Minibinder variants against an Arthrobacter primase/NTPase domain protein

The target is the DNA primase/nucleoside triphosphatase C-terminal domain-containing protein from Arthrobacter.

Target sequence: MAEQNLDHVLLFLDECTLAGLDESESVLAADLYGMYMIWCENGGREPAPVHHFYGAVREAGLAEVTRHSERAYEGVLPTGPIPVQYIMETDKAPGPNTNPFPFSG

Starting binder sequence: EDEEADAGLPPEERKRRRSIRHAKEVYKYLEEQARKAKAAGEEAQEEFLRRARKLIEYLYKSMPKDIVDILREALERAARRIFNQ

The two are predicted to dock like this:
């Protein structure tokens, strides 16, 4: 169970993120989970519950921090078509070095 | 895919060519979304433009600025053709 979730989440991270970046790159955990859910839907996979996802990401070695009272990961940049889809579907923009509530327009 | 053709290139050039391919994919995706928004009406068009601007701001953080500039200009032209025709 835990090994399957780790492999599943590791595949998502490998396909949809660049890792090993410096701490100026960060993403809210809730946004990363939202992107993971889109990836699962696109690939016909059942998403792990959010608690299991966060544990698997932690076991994958991503540095966890708190930004404005919300969980975030450092050194990770979502890339490829999934963050594009996420932004266009949810009206949220995950981004490096930014407040999770980006400046108005 | 062009990623196999990239294998012999320096790492910096491989990253740049991936960014160009990604920008082309984003353009195609957003063009399709613009056509759907046109069909759905003026409110959907305004929402598309707002979200597309937010996406472009995100891409400036993750892709070379010159590539995103080209994409933004192409999208602006495409949106004018689709919405103002």
């Amino acid at each position: 169970m835990a090994e399957q979730n780790l492999d599943h989440v590791l595949l998502f991270l490998d396909e949809c993120t660049l890792a090993g970046l410096d701490e100026s790159e960060s993403v809210l955990a809730a946004d990363l989970y939202g992107m993971y859910m889109i990836w699962c839907e696109n690939g016909g996979r059942e998403p792990a519950p959010v608690h299991h996802f966060y544990g698997a990401v932690r076991e994958a070695g991503l540095a966890e921090v708190t930004r404005h009272s919300e969980r975030a990961y450092e050194g990770v940049l979502p890339t490829g078509p999934i963050p594009v889809q996420y932004i266009m579907e949810t009206d949220k923009a995950p981004g490096p070095n930014t407040n999770p509530f980006p400046f108005s327009g | 895919e062009d990623e196999e053709a990239d294998a012999g290139l320096p790492p910096e050039e491989r990253k740049r060519r991936r960014s160009i391919r990604h920008a082309k994919e984003v353009y195609k995706y957003l063009e399709e979304q613009a056509r759907k928004a046109k069909a759905a009406g003026e409110e959907a068009q305004e929402e598309f433009l707002r979200r597309a601007r937010k996406l472009i701001e995100y891409l400036y953080k993750s892709m070379p600025k010159d590539i995103v500039d080209i994409l933004r200009e192409a999208l602006e032209r495409a949106a004018r053709r689709i919405f103002n025709q």

All structures and effects on binding below are computational judgments drawn from a predicted interface, not measurements.

1. Y29->I + R51->Y + L55->Y is predicted to impair binding severely relative to the starting binder, the first parent sequence. All three original residues touch target M88, and R51 also hydrogen-bonds to the backbone of target M88 and E89. The design cannot be placed reliably on the target. Lost hydrogen bonds or crowding at binder position 55 could be responsible, but the swaps cannot be separated.

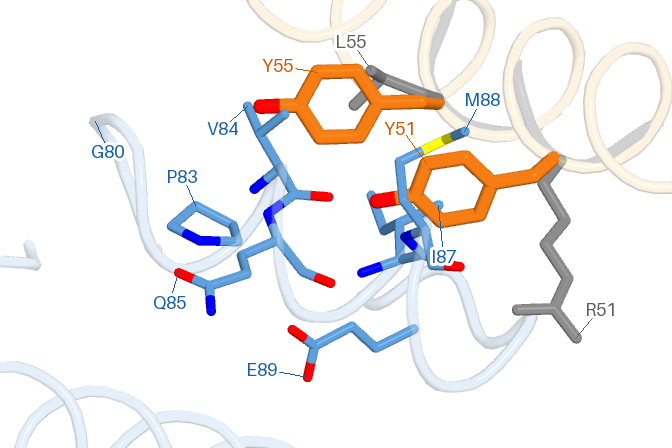
R51->Y + L55->Y overlaid on the parent pose near target V84, I87 and M88, with old side chains gray, new ones orange and target residues blue. These views use one predicted model apiece and draw its polar contacts as dashes; only those that persist from model to model count as bonds in the text.

2. Y58->L underperforms by a wide margin in silico. The tyrosine lies against target L77, P83, I87 and P94 and hydrogen-bonds to the backbone of target P78. Leucine is hydrophobic but has neither the broad ring nor the hydroxyl, which may be why no dependable binding mode emerges.

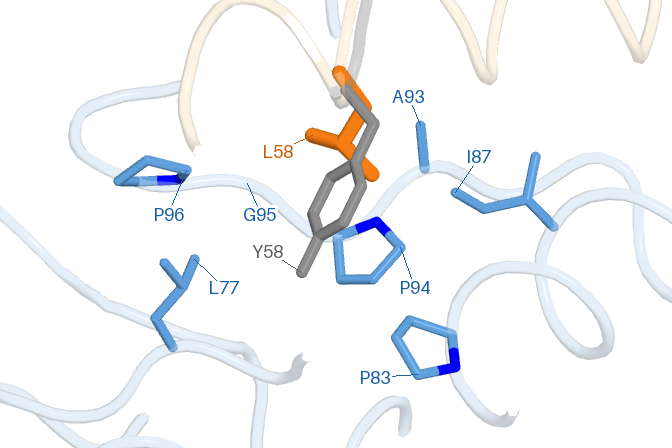
Y58->L overlaid on the parent pose among target L77, P83, I87 and P94.

3. H22->L + R50->I + K54->W is computed to be strongly unfavorable. In the parent sequence, H22 rests on target G80, while R50 and K54 both form salt bridges with target D91. Hydrophobic replacements cannot pair with that aspartate, a plausible cost, although the new placement is too uncertain to interpret.

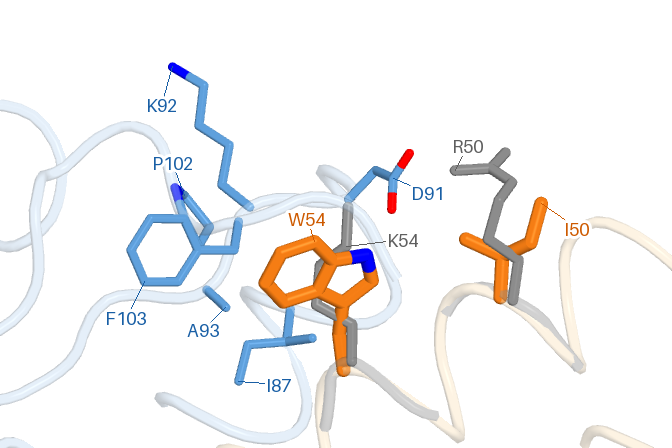
R50->I + K54->W overlaid on the parent pose near target I87, D91 and A93.

4. H22->Q + R50->N + R53->H is predicted to be damaging. The swaps alter the residue against target G80 and remove one of the charges paired with target D91; binder R53 has no persistent target contact. Staying polar is apparently not enough, though without a reliable pose no single swap can be blamed.

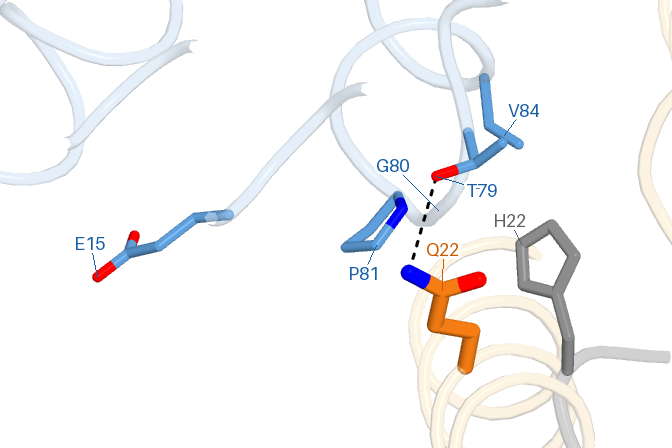
H22->Q near target T79, G80 and P81.

5. R53->M alone is predicted to impair binding greatly. The arginine, on binder helix 3, makes no lasting contact with the target, yet the methionine design has no well-defined placement. The contacts do not explain this result.

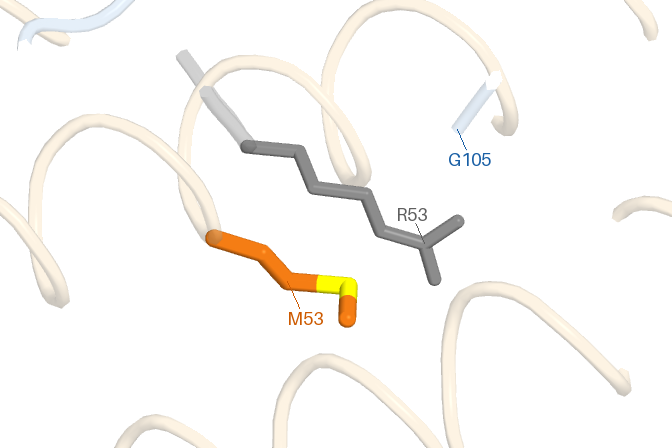
R53->M with target G105.

6. With H22->M + R50->N + R51->H, the design falls far below the parent sequence in silico. The original residues supply a contact with target G80, a salt bridge to target D91 and hydrogen bonds to the backbone of target M88 and E89. The new pose is uncertain, but removing two arginines beside an aspartate probably weakens the charge match.

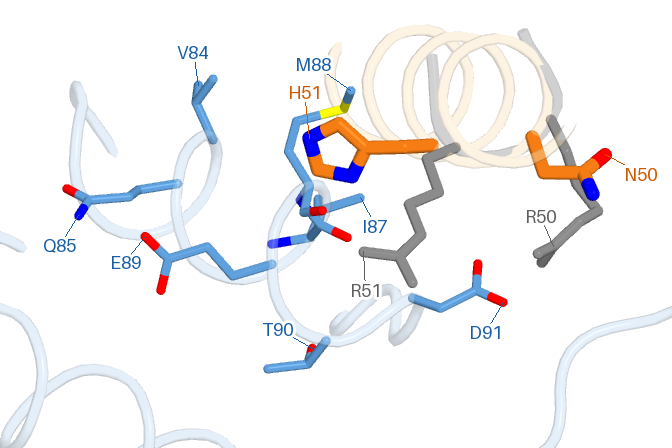
R50->N + R51->H overlaid on the parent pose near target M88, E89 and D91.

7. I20->E is predicted to improve binding greatly, and this design becomes the parent sequence. Neither residue at this helix 2 position contacts the target steadily, and the only contact change is that binder S62 leaves target L77. The contacts therefore do not explain the gain. Glutamate might suit the nearby basic residues of the binder's own helix.

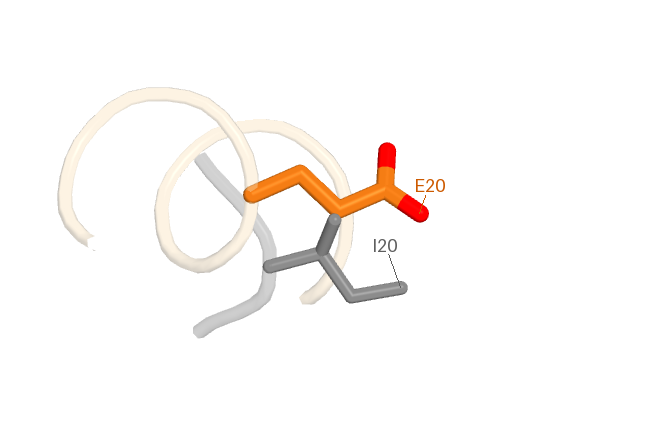
I20->E, with no target residue close enough to be drawn.

8. Y60->A is computed to be highly unfavorable. This helix 3 position has no steady target contact before or after, but the binder moves. Its R51 and K54 lose hydrogen bonds to the backbone of target E89 and D91, respectively, while helix 2 gains contacts with target D14, E15 and P81. The tyrosine may support the interface indirectly through the binder's fold.

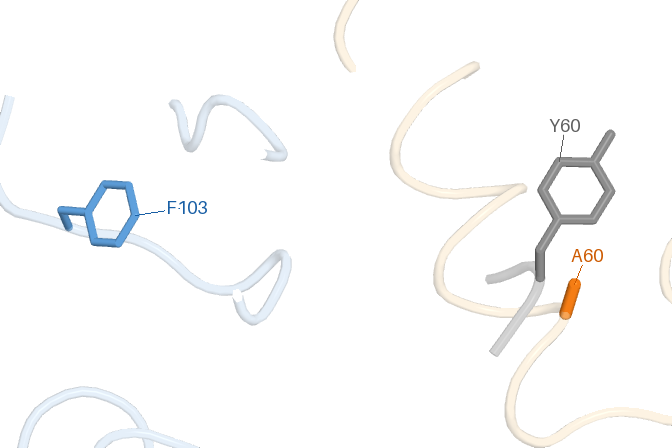
Y60->A with target F103.

9. R51->P + Y60->I + K61->A is predicted to be very damaging. The swaps remove the arginine that grips the backbone of target M88 and E89, and a lysine that pairs with target E25 and touches target L77. Proline may also distort binder helix 3, but no trustworthy pose is available to check this.

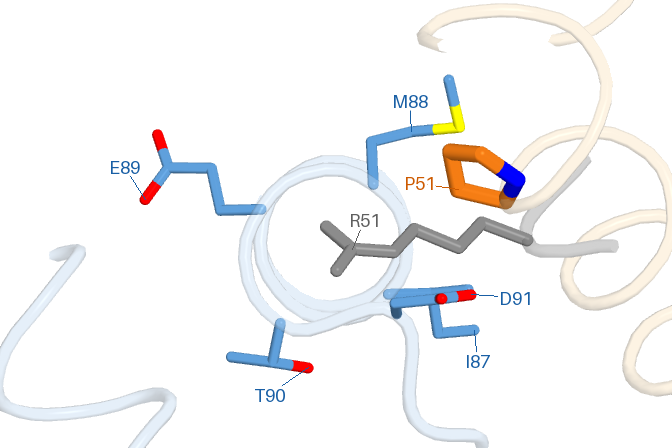
R51->P near target M88, E89 and D91.

10. V26->I + E47->K + Y58->I underperforms heavily in silico. Binder I26 adds target G80 and P81 to its contacts, and the swap at position 47 removes a negative charge near target D91. However, in a shifted pose binder I58 touches only target F103, and binder R50, R51 and K54 each lose a polar interaction. Design 2 suggests that losing the tyrosine accounts for much of the decline.

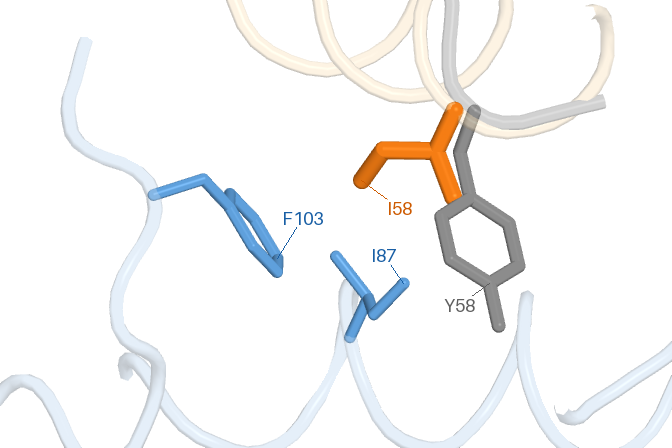
Y58->I near target I87 and F103, with the parent binder overlaid on the new pose.

11. For K54->E, the prediction is a large loss of binding. The lysine touches target I87 and holds target D91 through both a salt bridge and a backbone hydrogen bond. Glutamate keeps no steady contact, the binder shifts, and its R50 also loses the salt bridge to target D91. Repulsion between the two acidic side chains is a likely cause.

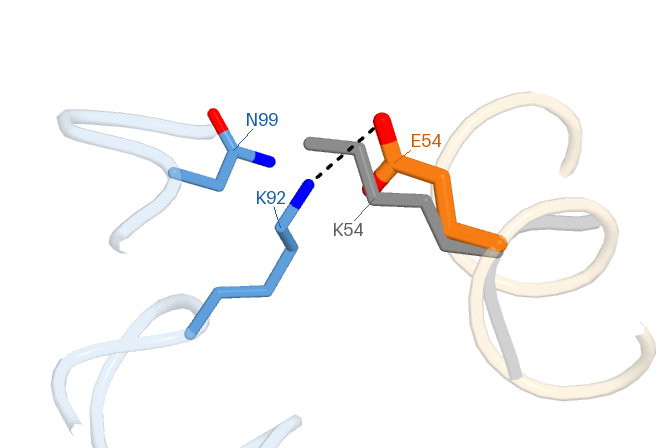
K54->E near target K92 and N99, with the parent binder overlaid on the new pose.

12. K54->L + E57->R + K61->R is computed to be unfavorable. Binder L54 only grazes target I87, D91 and K92, and binder position 57 stays out of steady contact. Binder R61 retains the links to target E25 and L77 and adds a hydrogen bond to the backbone of target P94. That addition seems insufficient to replace the lysine's hold on target D91.

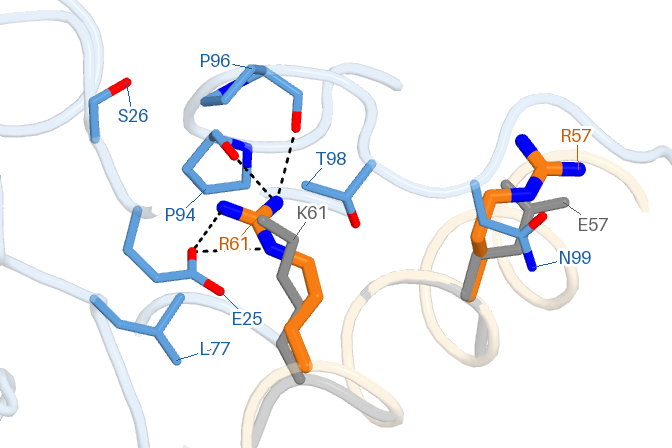
E57->R + K61->R near target E25, L77 and P94.

13. R51->K is predicted to impair binding. Lysine keeps the charge and the hydrogen bond to the backbone of target M88, but loses the one to target E89, and the pose shifts. Arginine's longer, branched end can donate hydrogen bonds to two neighboring carbonyls, so geometry probably matters here beyond charge.

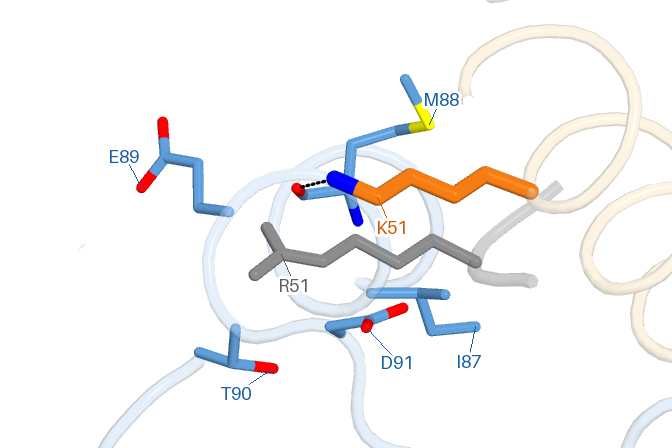
R51->K beside target M88, E89 and D91.

14. V26->I + L55->A + L75->V outperforms the parent sequence in silico, and all three swaps are carried forward. Binder I26 reaches target G80 and P81 as well as V84, while binder A55 keeps target V84 and I87 but gives up M88. Position 75, on binder helix 4, has no steady target contact. As the pose adjusts, binder R18, E25 and L30 gain contacts with target E15, P81 and V84, respectively. A larger side chain on helix 2 and a smaller one on helix 3 may fit better around target V84, but no swap is tested alone.

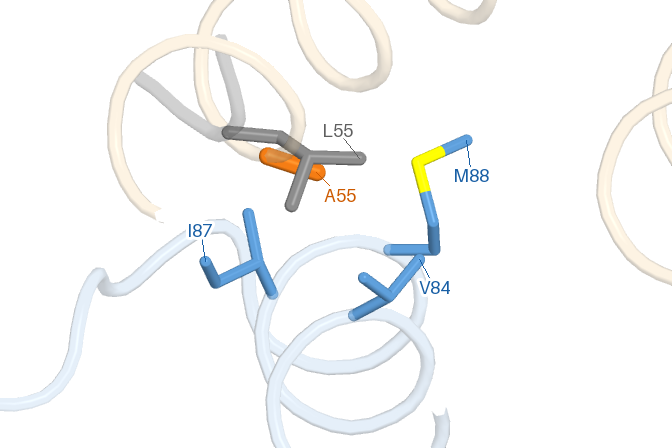
L55->A beside target V84, I87 and M88.

15. A52->L is predicted to be tolerated, with no clear gain, so the parent sequence stays. Alanine sits against target M88, whereas the larger leucine only brushes it. Binder Y58 regains target L77, but contacts with target T79, V84 and I87 are lost elsewhere. The extra bulk appears to add nothing useful.

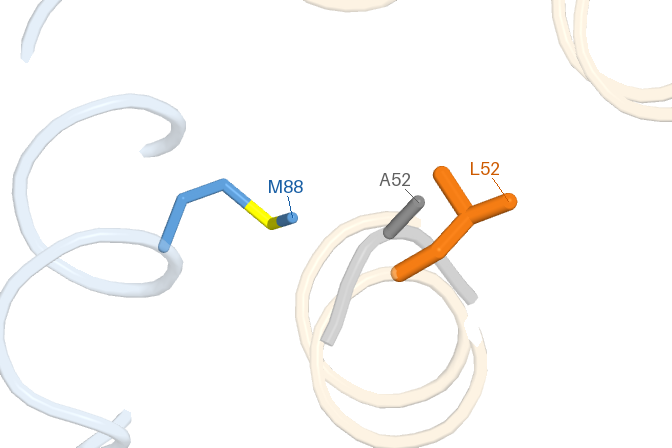
A52->L beside target M88.

16. E20->I + E25->Q + S62->T is computed to be roughly neutral and is not retained. Binder Q25 still touches target P81. Binder T62 preserves the serine's hydrogen bond to target T79 and additionally reaches target L18. Position 20 remains out of steady contact, and reversing the swap from design 7 carries no net cost here; either the accompanying swaps compensate or this parent depends less on the glutamate.

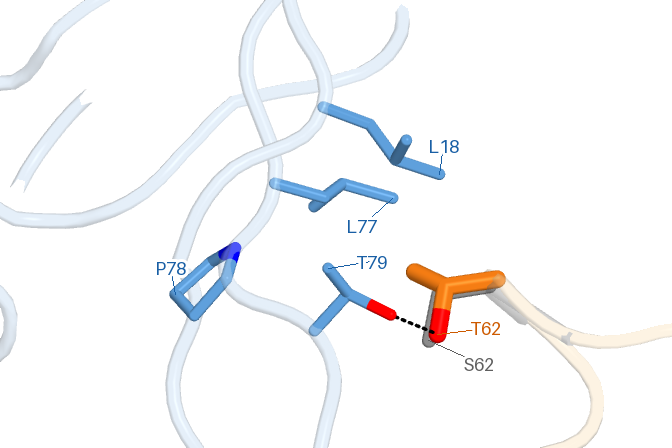
S62->T among target L18, L77 and T79.

17. A52->M + L59->Y + S62->V performs about as well as the parent sequence in silico and is not carried forward. Binder M52 stays against target M88, and binder Y59 adds hydrogen bonds to the backbone of target G80 and V84. Binder V62 gains target L18 but cannot hydrogen-bond to target T79, while binder I26 loses target G80 and P81. These gains and losses may cancel.

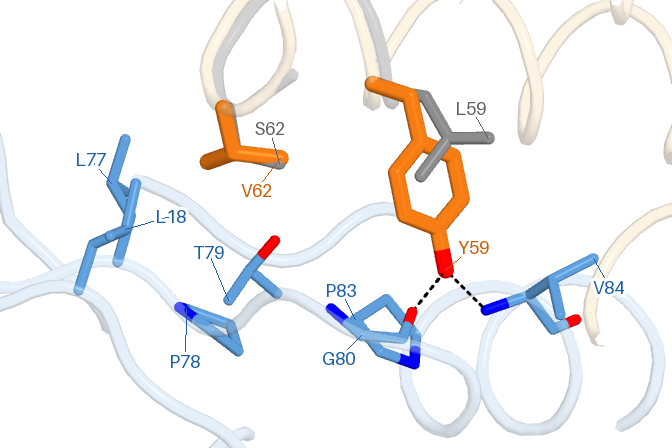
L59->Y + S62->V near target L18, T79, G80 and V84.

18. I26->A + F48->Y + R51->H leaves predicted binding essentially unchanged, and the parent sequence is kept. Binder A26 retains only target P81, and binder Y48 still covers target M88. Binder H51 keeps the hydrogen bond to the backbone of target M88 and trades the one to target E89 for one to target D91. That trade may explain why histidine is tolerated in this setting, unlike in design 6, which also lacks binder R50.

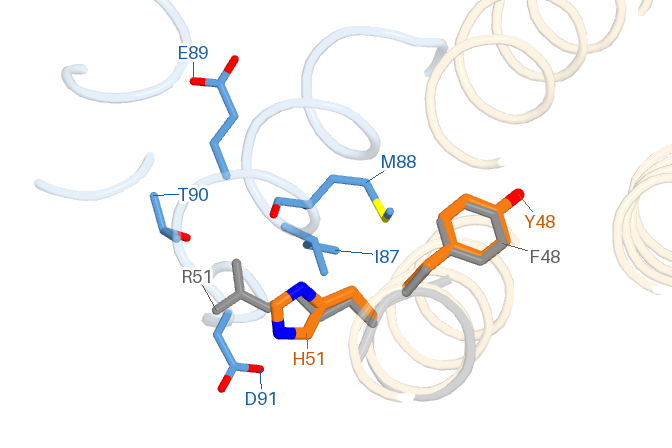
F48->Y + R51->H near target M88, E89 and D91.

The best overall is design 14, which carries I20->E + V26->I + L55->A + L75->V. It is predicted to bind far better than the starting binder, and its interface is modelled with confidence.

Final binder sequence: EDEEADAGLPPEERKRRRSERHAKEIYKYLEEQARKAKAAGEEAQEEFLRRARKAIEYLYKSMPKDIVDILREAVERAARRIFNQ

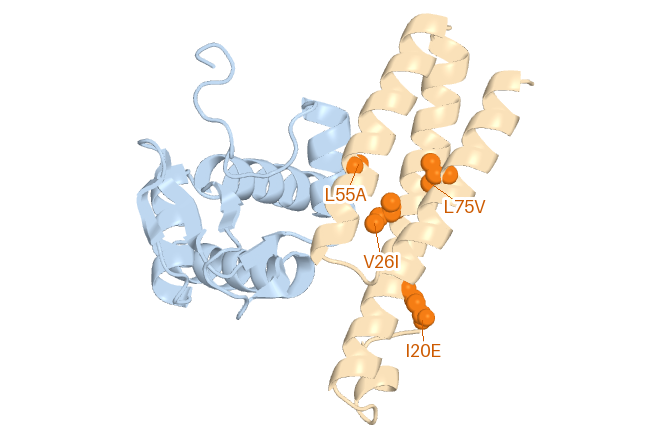
The final complex, with the target pale blue, the binder pale orange and side chains that differ from the start as orange spheres.

The predictions favor a binder whose helices 2 and 3 cover the hydrophobic target surface formed by P81, P83, V84, I87 and M88. Binder positions 26, 29, 30, 48, 52, 55 and 59 do this with nonpolar or aromatic side chains, and the favored combination includes isoleucine at 26 and alanine at 55. Binder position 58 favors tyrosine, which combines broad packing with a hydrogen bond to the backbone of target P78. Binder position 62 accepts serine, threonine or valine in the combinations tried.

At the edge of this surface, the predictions favor positive residues at binder positions 50 and 54 facing target D91. They also favor a hydrogen-bond donor at binder position 51, where arginine outperforms lysine and histidine is tolerated in one setting. Glutamate at binder position 20 is computed to help the starting sequence without any steady target contact.

The predictions argue against an acidic residue at binder position 54, an aliphatic one at 58, and combinations that strip positive charge from around target D91. Binder R53 and Y60 are also best retained, since a single swap at either is predicted to be very damaging despite their lack of steady contact with the target.